The target was a ubiquitin-like domain-containing protein from the NPAAA clade.

Target sequence: MATSRGRPPKRKSPDDNEATDNIQINFSIIDQDGRHMYFKVNHNLELIKVFKDFCERKNLEYETMQFLCDGIHIKGKHTPKMLNMEDDAEIFAATHQVGGGGDMRC

Starting minibinder sequence: SNFTEEQRNFINKLVREFKKYSKKKTPGYKEALAIYEIVKKAPKMPILKVIELLKKPKKKLKKLVKKYGGPDLERLKDMAIILIHLLALNQ

Co-folded model of the target and the binder:
Amino acid sequence: MATSRGRPPKRKSPDDNEATDNIQINFSIIDQDGRHMYFKVNHNLELIKVFKDFCERKNLEYETMQFLCDGIHIKGKHTPKMLNMEDDAEIFAATHQVGGGGDMRC
Amino acid sequence: SNFTEEQRNFINKLVREFKKYSKKKTPGYKEALAIYEIVKKAPKMPILKVIELLKKPKKKLKKLVKKYGGPDLERLKDMAIILIHLLALNQ
Repeated sequence: MATSRGRPPKRKSPDDNEATDNIQINFSIIDQDGRHMYFKVNHNLELIKVFKDFCERKNLEYETMQFLCDGIHIKGKHTPKMLNMEDDAEIFAATHQVGGGGDMRC
Repeated sequence: SNFTEEQRNFINKLVREFKKYSKKKTPGYKEALAIYEIVKKAPKMPILKVIELLKKPKKKLKKLVKKYGGPDLERLKDMAIILIHLLALNQ
């Protein structure tokens, strides 16, 4: 009894065209002093780029920072899309020494 | 049970400011009172529940800032955002 080996090759369309959108999200990073830095980015952008830019401008080390959105710790690998961020969302930025705000006279 | 002394002092400072604002008859005073009352009950609740309850008056403050503006109301909204996230840092 001969087994069939010649089943037809299944045609697959390579689909490299995932929906690329041009959706921009406005948000701010707020620190413990209530100061805002504003950003507008594609909602697919990894937030690490934003966080490192924020840290550079504030003369802070990224590795010492915590970032939270809507009460949840977030990481640099997250994107606004992954977090379902609404427009005008706020990200909170803190060092681990939160509470020293009495010396905030810039 | 889980906050540093510096964190507790900062939270207490914010709570006093919410109580102070709640005595004004300006936009946001009801939301300031609601936040104060939620935090007063906080020792009797899980922290995640407190954080969730605070989101509603915070959202209302954001809407009021869009409607009325002004530096006092914007500061009140920022205080609510800061409070939520101070509570969340150790969660």

All structures and outcomes here were computed rather than measured, with each mutation's effect inferred from a prediction of the interface.

The first step made two mutations in the binder, K55E in helix 3 and I81E in helix 4, and the modelled interface deteriorated sharply. Binder K55 had lain against target D70 and hydrogen-bonded to its backbone, while I81 had rested on target E90. The variant could not be placed reliably. Both mutations put an acid where it would face a target acid, so repulsion was a likely cause. The starting design was kept.

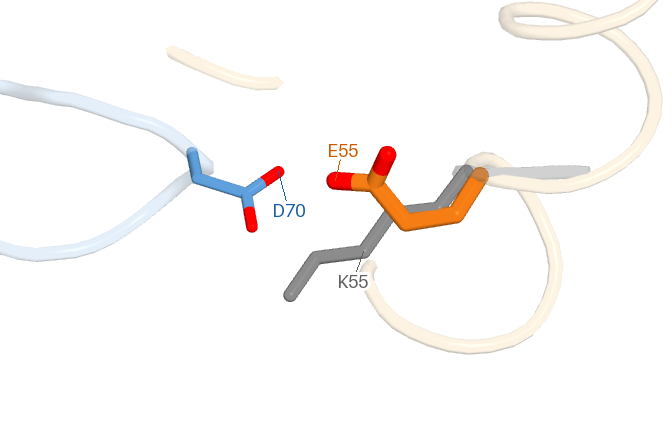
K55E near target D70, with the variant overlaid on the earlier pose, the old side chain gray, the new one orange and target residues blue. Throughout, dashed lines are the polar contacts of just the one model drawn; a bond that most other predictions lack is treated as absent in the text.

Next came F10V in helix 1 and K77R in helix 4, which improved the modelled interface and gave the best design so far. Binder F10 had touched target Q32 and G99, whereas V10 made no lasting contact. K77 had grazed target H36 and E90, and R77 grazed only H36. These contacts did not explain the gain.

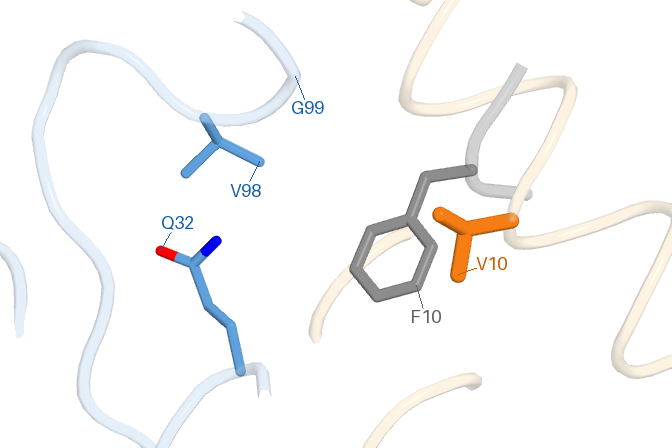
F10V with target Q32, V98 and G99.

Adding L33K, V39L, R77Y and I81V was computed to be very unfavorable, and the set was dropped. Binder positions 33 and 39, in helix 2, stayed off the target. Y77 lay against target E90 and hydrogen-bonded to it, while binder K62 lost its packing there. The shorter V81 only brushed target I30 and E90, where isoleucine had fitted closely. No one mutation could be blamed.

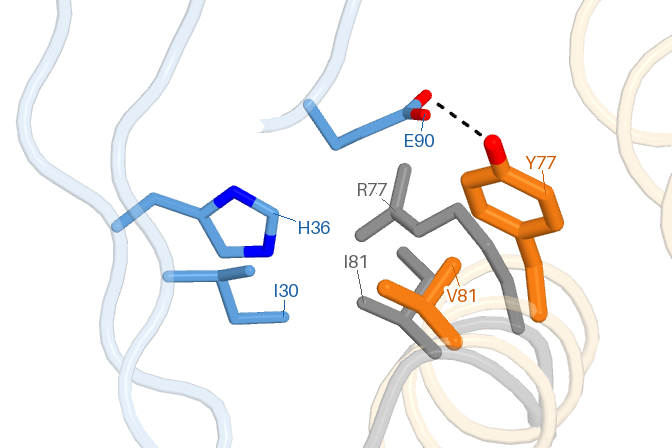
I81V and R77Y with target I30, H36 and E90.

With Q7H, I51L, R77S and L89A, the modelled interface deteriorated greatly, leaving no dependable pose. Binder L89, near the end of helix 4, had nestled against target L68, A94 and V98, and Q7 had also touched target V98. Alanine probably could not cover that nonpolar patch, although the other mutations may have contributed.

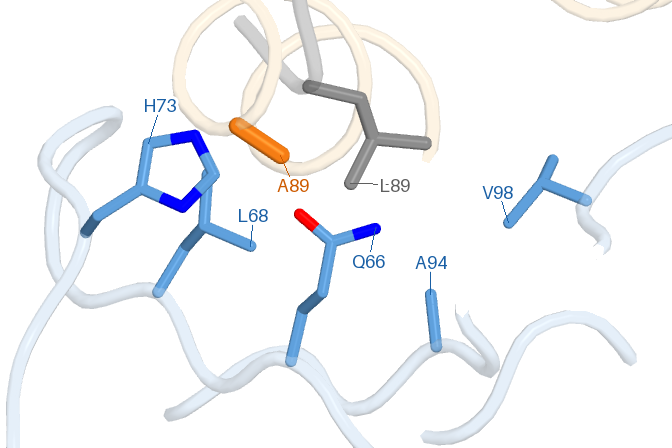
L89A overlaid on the earlier pose, with target Q66, L68, H73, A94 and V98.

The pair T4W and K58R was computed to be unfavorable. In the binder's opening loop, T4 had skimmed target V98, and W4 found no regular partner. In helix 3, R58 kept lysine's salt bridge to target D70 and added one to target E90. However, binder A88 and L89 lost their backbone hydrogen bonds to target H73, and L89 left target A94. Those losses may have outweighed the new charge pair and some added packing along helix 4.

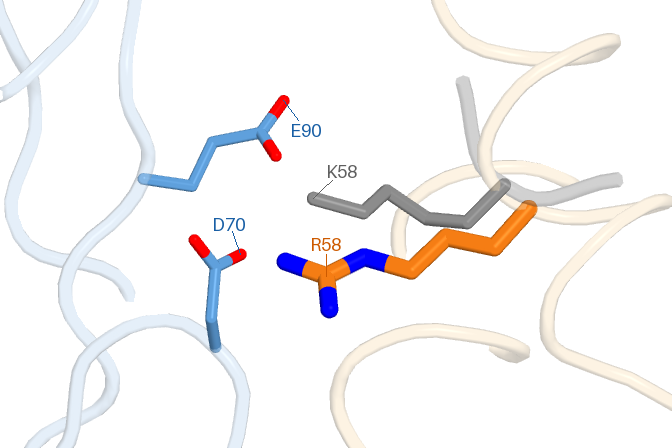
K58R with target D70 and E90.

Step 6 combined E6K, P43F, A88L and L89M, and the modelled interface deteriorated severely. Binder E6 and P43 had had no consistent contact, but A88 had sat against target G71, and L89 on the nonpolar patch. With no trustworthy placement for the variant, crowding by leucine at 88 or a poorer fit of methionine at 89 remained conjecture.

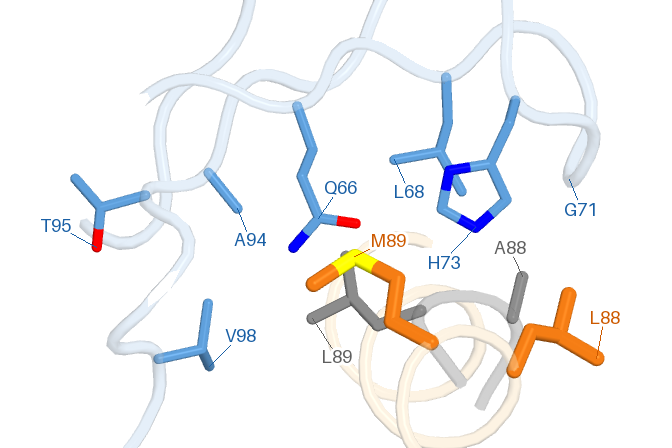
L89M and A88L overlaid on the earlier pose, with target residues including L68, G71, H73 and A94.

Q7N, K58L, L86I and A88Q together were computed to be highly unfavorable. Again the binder had no clear placement. Leucine at 58 could not retain the salt bridge to target D70, and glutamine at 88 added bulk where alanine had met target G71. Either could have mattered, as could changing binder Q7 and L86, which had lain near target V98.

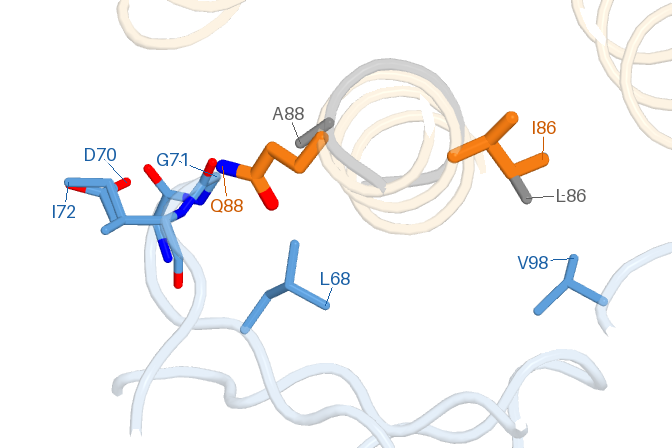
A88Q and L86I overlaid on the earlier pose, with target L68, D70, G71, I72 and V98.

The following step made A88G and L89G. The modelled interface deteriorated so far that no reliable pose remained. Both binder residues had hydrogen-bonded to target H73 through their backbones, which glycine could still do in principle. The likelier costs were the loss of side-chain packing on target G71, L68, A94 and V98, and a floppier helix end.

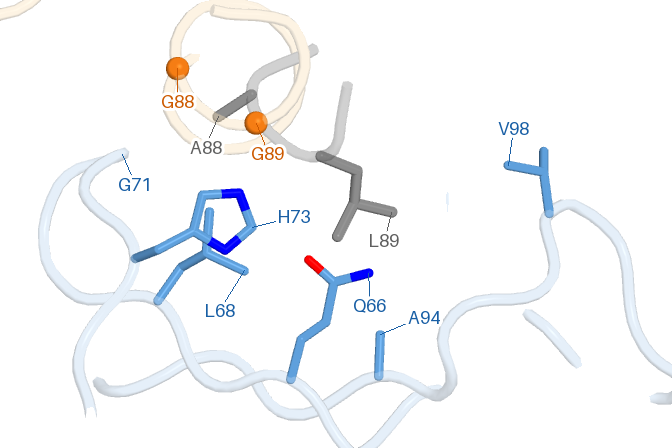
L89G and A88G with target Q66, L68, G71, H73, A94 and V98.

Pairing K66S with A88G was computed to be strongly unfavorable. Serine gave up the packing and salt bridge between binder K66, in helix 3, and target D88. G88 kept its backbone hydrogen bond to target H73 but no longer rested on target G71. The binder shifted, and its D78 came away from target I30 and H36. New contacts, including a salt bridge from binder K59 to target E86, evidently did not compensate.

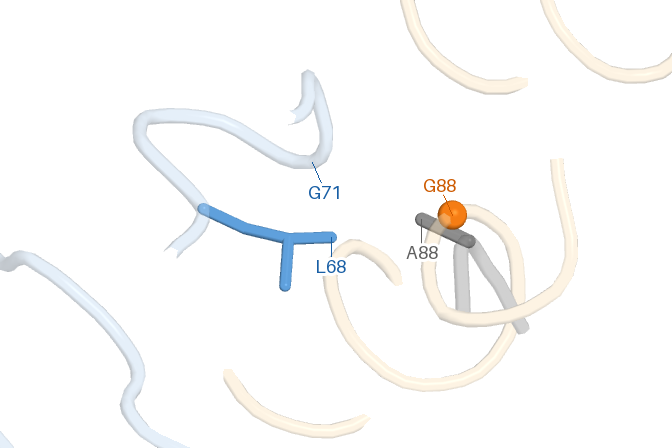
A88G with target L68 and G71.

Under K62M and D78S, the modelled interface deteriorated drastically, and the binder's position became uncertain. Binder K62, in helix 3, had formed a salt bridge with target E90 and a hydrogen bond to the backbone of target D88, neither of which a methionine side chain can supply. D78, in helix 4, had leaned on target I30 and H36 and hydrogen-bonded to the latter. The two effects could not be separated, and the step 2 variant remained the best design so far.

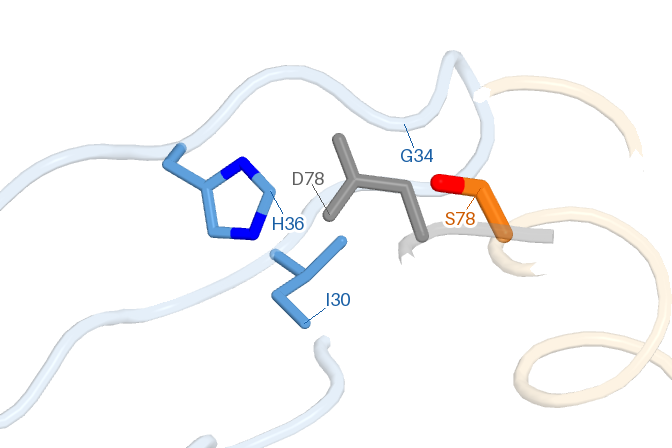
D78S with target I30, G34 and H36.

Step 11 introduced E37K, A80L, I81V and H85N. The modelled interface improved, and all four were carried forward in the best design so far. In helix 4, N85 preserved histidine's packing on target L68 and F92 and its hydrogen bond to the backbone of target G71. V81 kept target E90 but let go of target I30, as did binder D78, while positions 37 and 80 stayed clear of the target. Binder I84 now reached target D70, and L86 reached target F92. Smaller side chains at 81 and 85 may have let the helix settle better, but I81V had also been part of the unfavorable step 3, and no mutation was isolated.

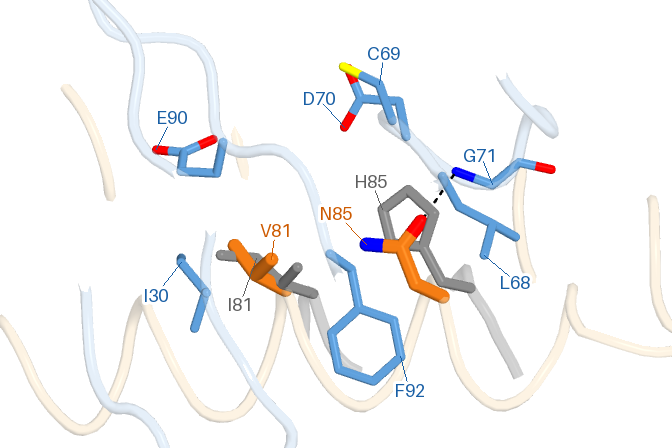
H85N and I81V with target residues including I30, L68, G71, E90 and F92.

On this background, S1M, E6L, R77E and L86A were computed to be very unfavorable. Binder R77 had by now formed a salt bridge with target E90, and glutamate put a like charge there instead. A86 lost leucine's contacts with target Q32 and F92, while positions 1 and 6 had little or no contact either way. The pose moved, and binder L89 lost its hydrogen bond to target H73. Repulsion and lost packing were both plausible causes.

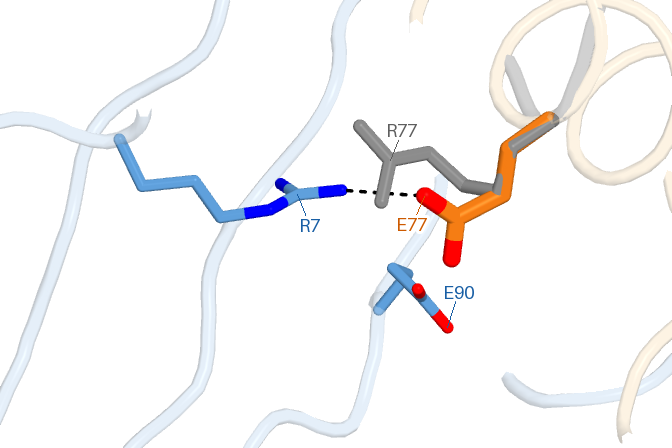
R77E with target R7 and E90, the earlier binder overlaid on the new pose.

After N2R, N12M, V39L and N85H, the modelled interface deteriorated steeply, with no credible pose. Of these binder positions, only 85 had engaged the target, at L68, F92 and G71. Histidine had made the same contacts in earlier designs, so it may have fitted poorly alongside the other step 11 mutations, or the three mutations outside the interface may have disturbed the binder.

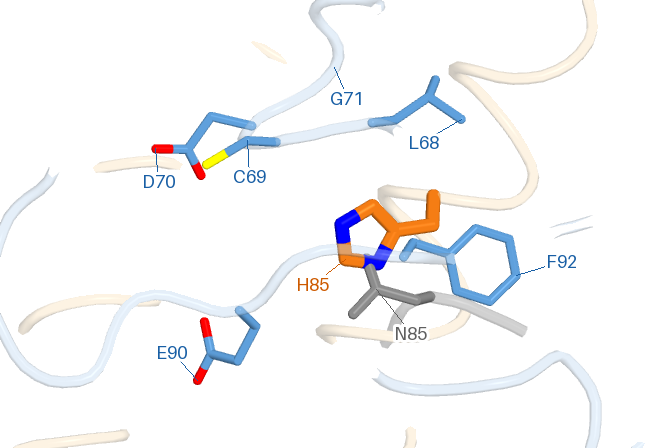
N85H with target residues including L68, G71 and F92.

F3Q, Q7T, V81L and L86F were computed to be highly unfavorable as a group, and the binder could not be positioned with confidence. Its F3 and Q7 had made no lasting contact, but V81 had rested on target E90, and L86 on target Q32 and F92. Larger side chains at these two positions may have kept helix 4 from seating.

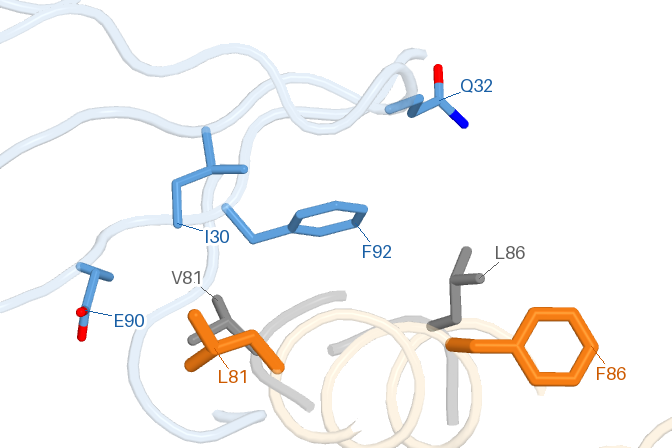
V81L and L86F with target I30, Q32, E90 and F92.

P43D in helix 2 and V50T in helix 3 left the modelled interface essentially unchanged and were not kept. Neither binder position engaged the target before or after, which was probably why more polar side chains were tolerated.

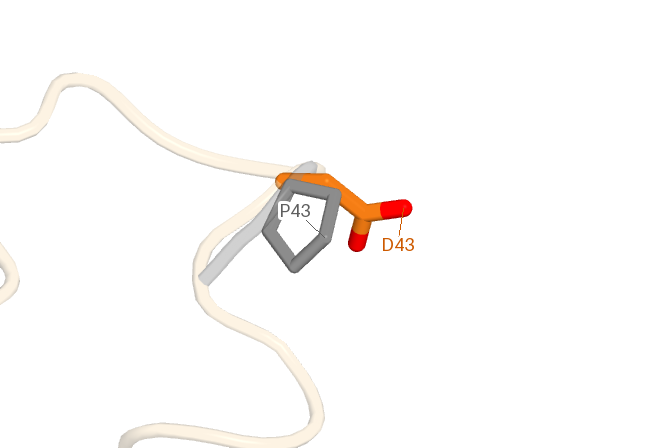
P43D, with the earlier binder overlaid on the new pose and no target residue near enough to draw.

Step 16, K41E with R77Y, was computed to be about neutral, so the best design so far stood. Binder position 41 remained outside the interface. Y77 replaced arginine's salt bridge to target E90 with a hydrogen bond and packing. Binder I82 gained target I30, while K62 and I84 lost their packing on target E90 and D70, respectively. The exchanges seemed to balance, suggesting that tyrosine need not have caused the loss in step 3.

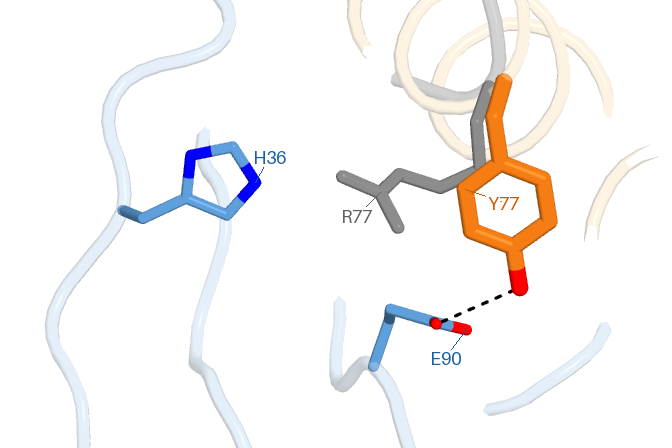
R77Y with target H36 and E90.

When N2Q and V81N were made, the modelled interface deteriorated heavily, and no convincing pose emerged. Binder N2 had had no regular target partner, so suspicion fell on position 81, against target E90. Asparagine is close to valine in size but polar, and it may have been costly to bury there.

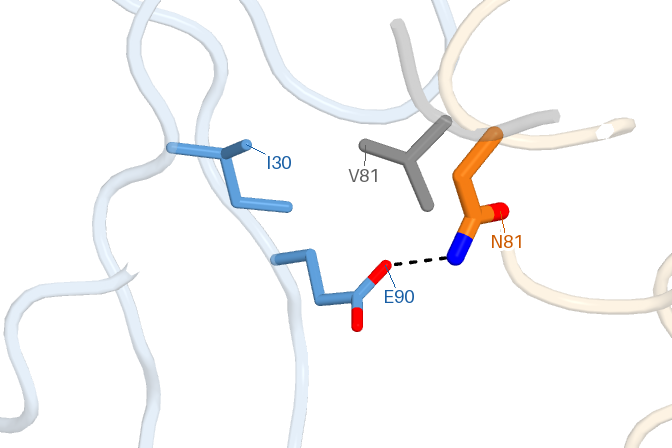
V81N with target I30 and E90.

The neighboring mutations R77H and D78S were computed to be unfavorable. H77 touched target E90 without arginine's salt bridge, and S78 kept the hydrogen bond to target H36 but not the packing. Binder K55 and I84 also eased off target D70, and K62 stopped packing against target E90. Since tyrosine had managed without the salt bridge at 77, its loss alone seemed an incomplete explanation.

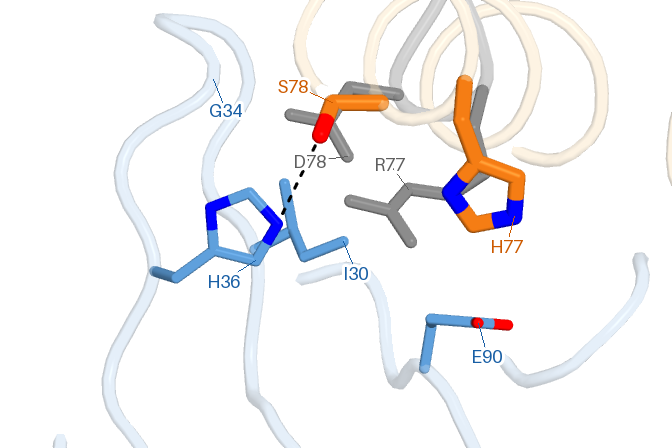
D78S and R77H with target I30, G34, H36 and E90.

With S1A and D78A, the modelled interface deteriorated sharply. Binder position 1 stayed off the target. A78 lay on target I30 and G34, losing aspartate's hydrogen bond and packing with target H36. The binder shifted, gaining contacts with target Q97 and V98 while helix 3 lost some with target D70 and E90. This suggested that the bond to target H36 had helped hold the pose.

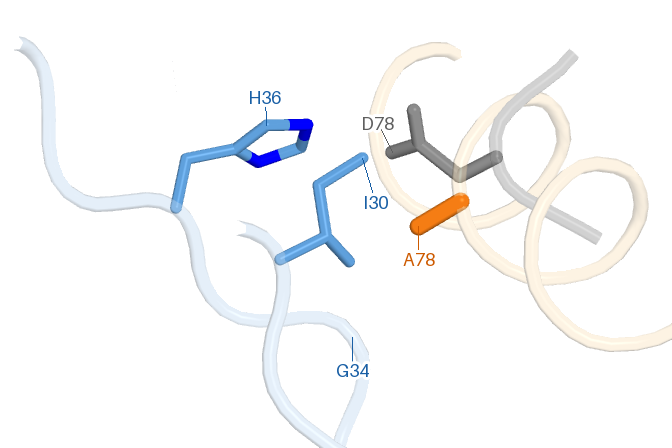
D78A with target I30, G34 and H36.

The best design overall came from step 11 and carried F10V, E37K, K77R, A80L, I81V and H85N. Its interface was confidently predicted and improved on that of the starting design.

Final sequence: SNFTEEQRNVINKLVREFKKYSKKKTPGYKEALAIYKIVKKAPKMPILKVIELLKKPKKKLKKLVKKYGGPDLERLRDMLVILINLLALNQ

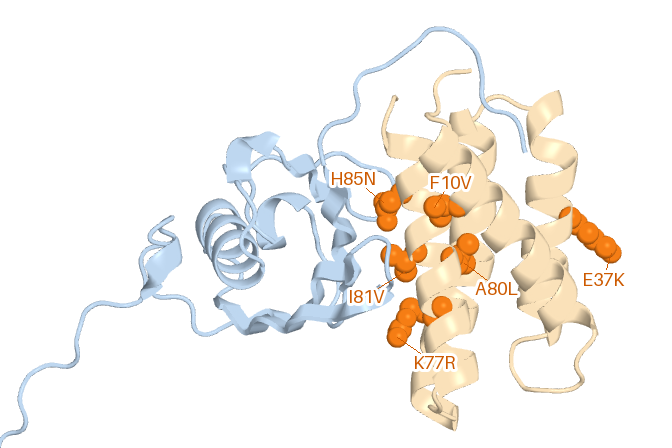
The final complex, with the target pale blue, the binder pale orange and side chains that differ from the start as orange spheres.

The predictions favored a binder whose helix 4 lay closely against the target's strands. That meant leucine at binder 89 for target Q66, L68 and A94, leucine at 86 and isoleucine at 82 for target F92, and alanine at 88 against target G71, with the backbones of 88 and 89 bonded to target H73. Binder 81 suited valine or isoleucine, and asparagine at 85 served in the best design, bonding to the backbone of target G71. Aspartate at binder 78 paired with target H36. The target's acidic D70, D88 and E90 were met by binder lysines at 55, 58, 62 and 66 and by arginine at 77, where tyrosine was tolerated.

The predictions disfavored variants that placed acids opposite target D70 or E90, removed those lysines' charges, shortened binder 78, 86 or 89, made 81 polar, or put glycine or a bulky residue at 88. Because every step changed several residues, these preferences were inferences from combinations.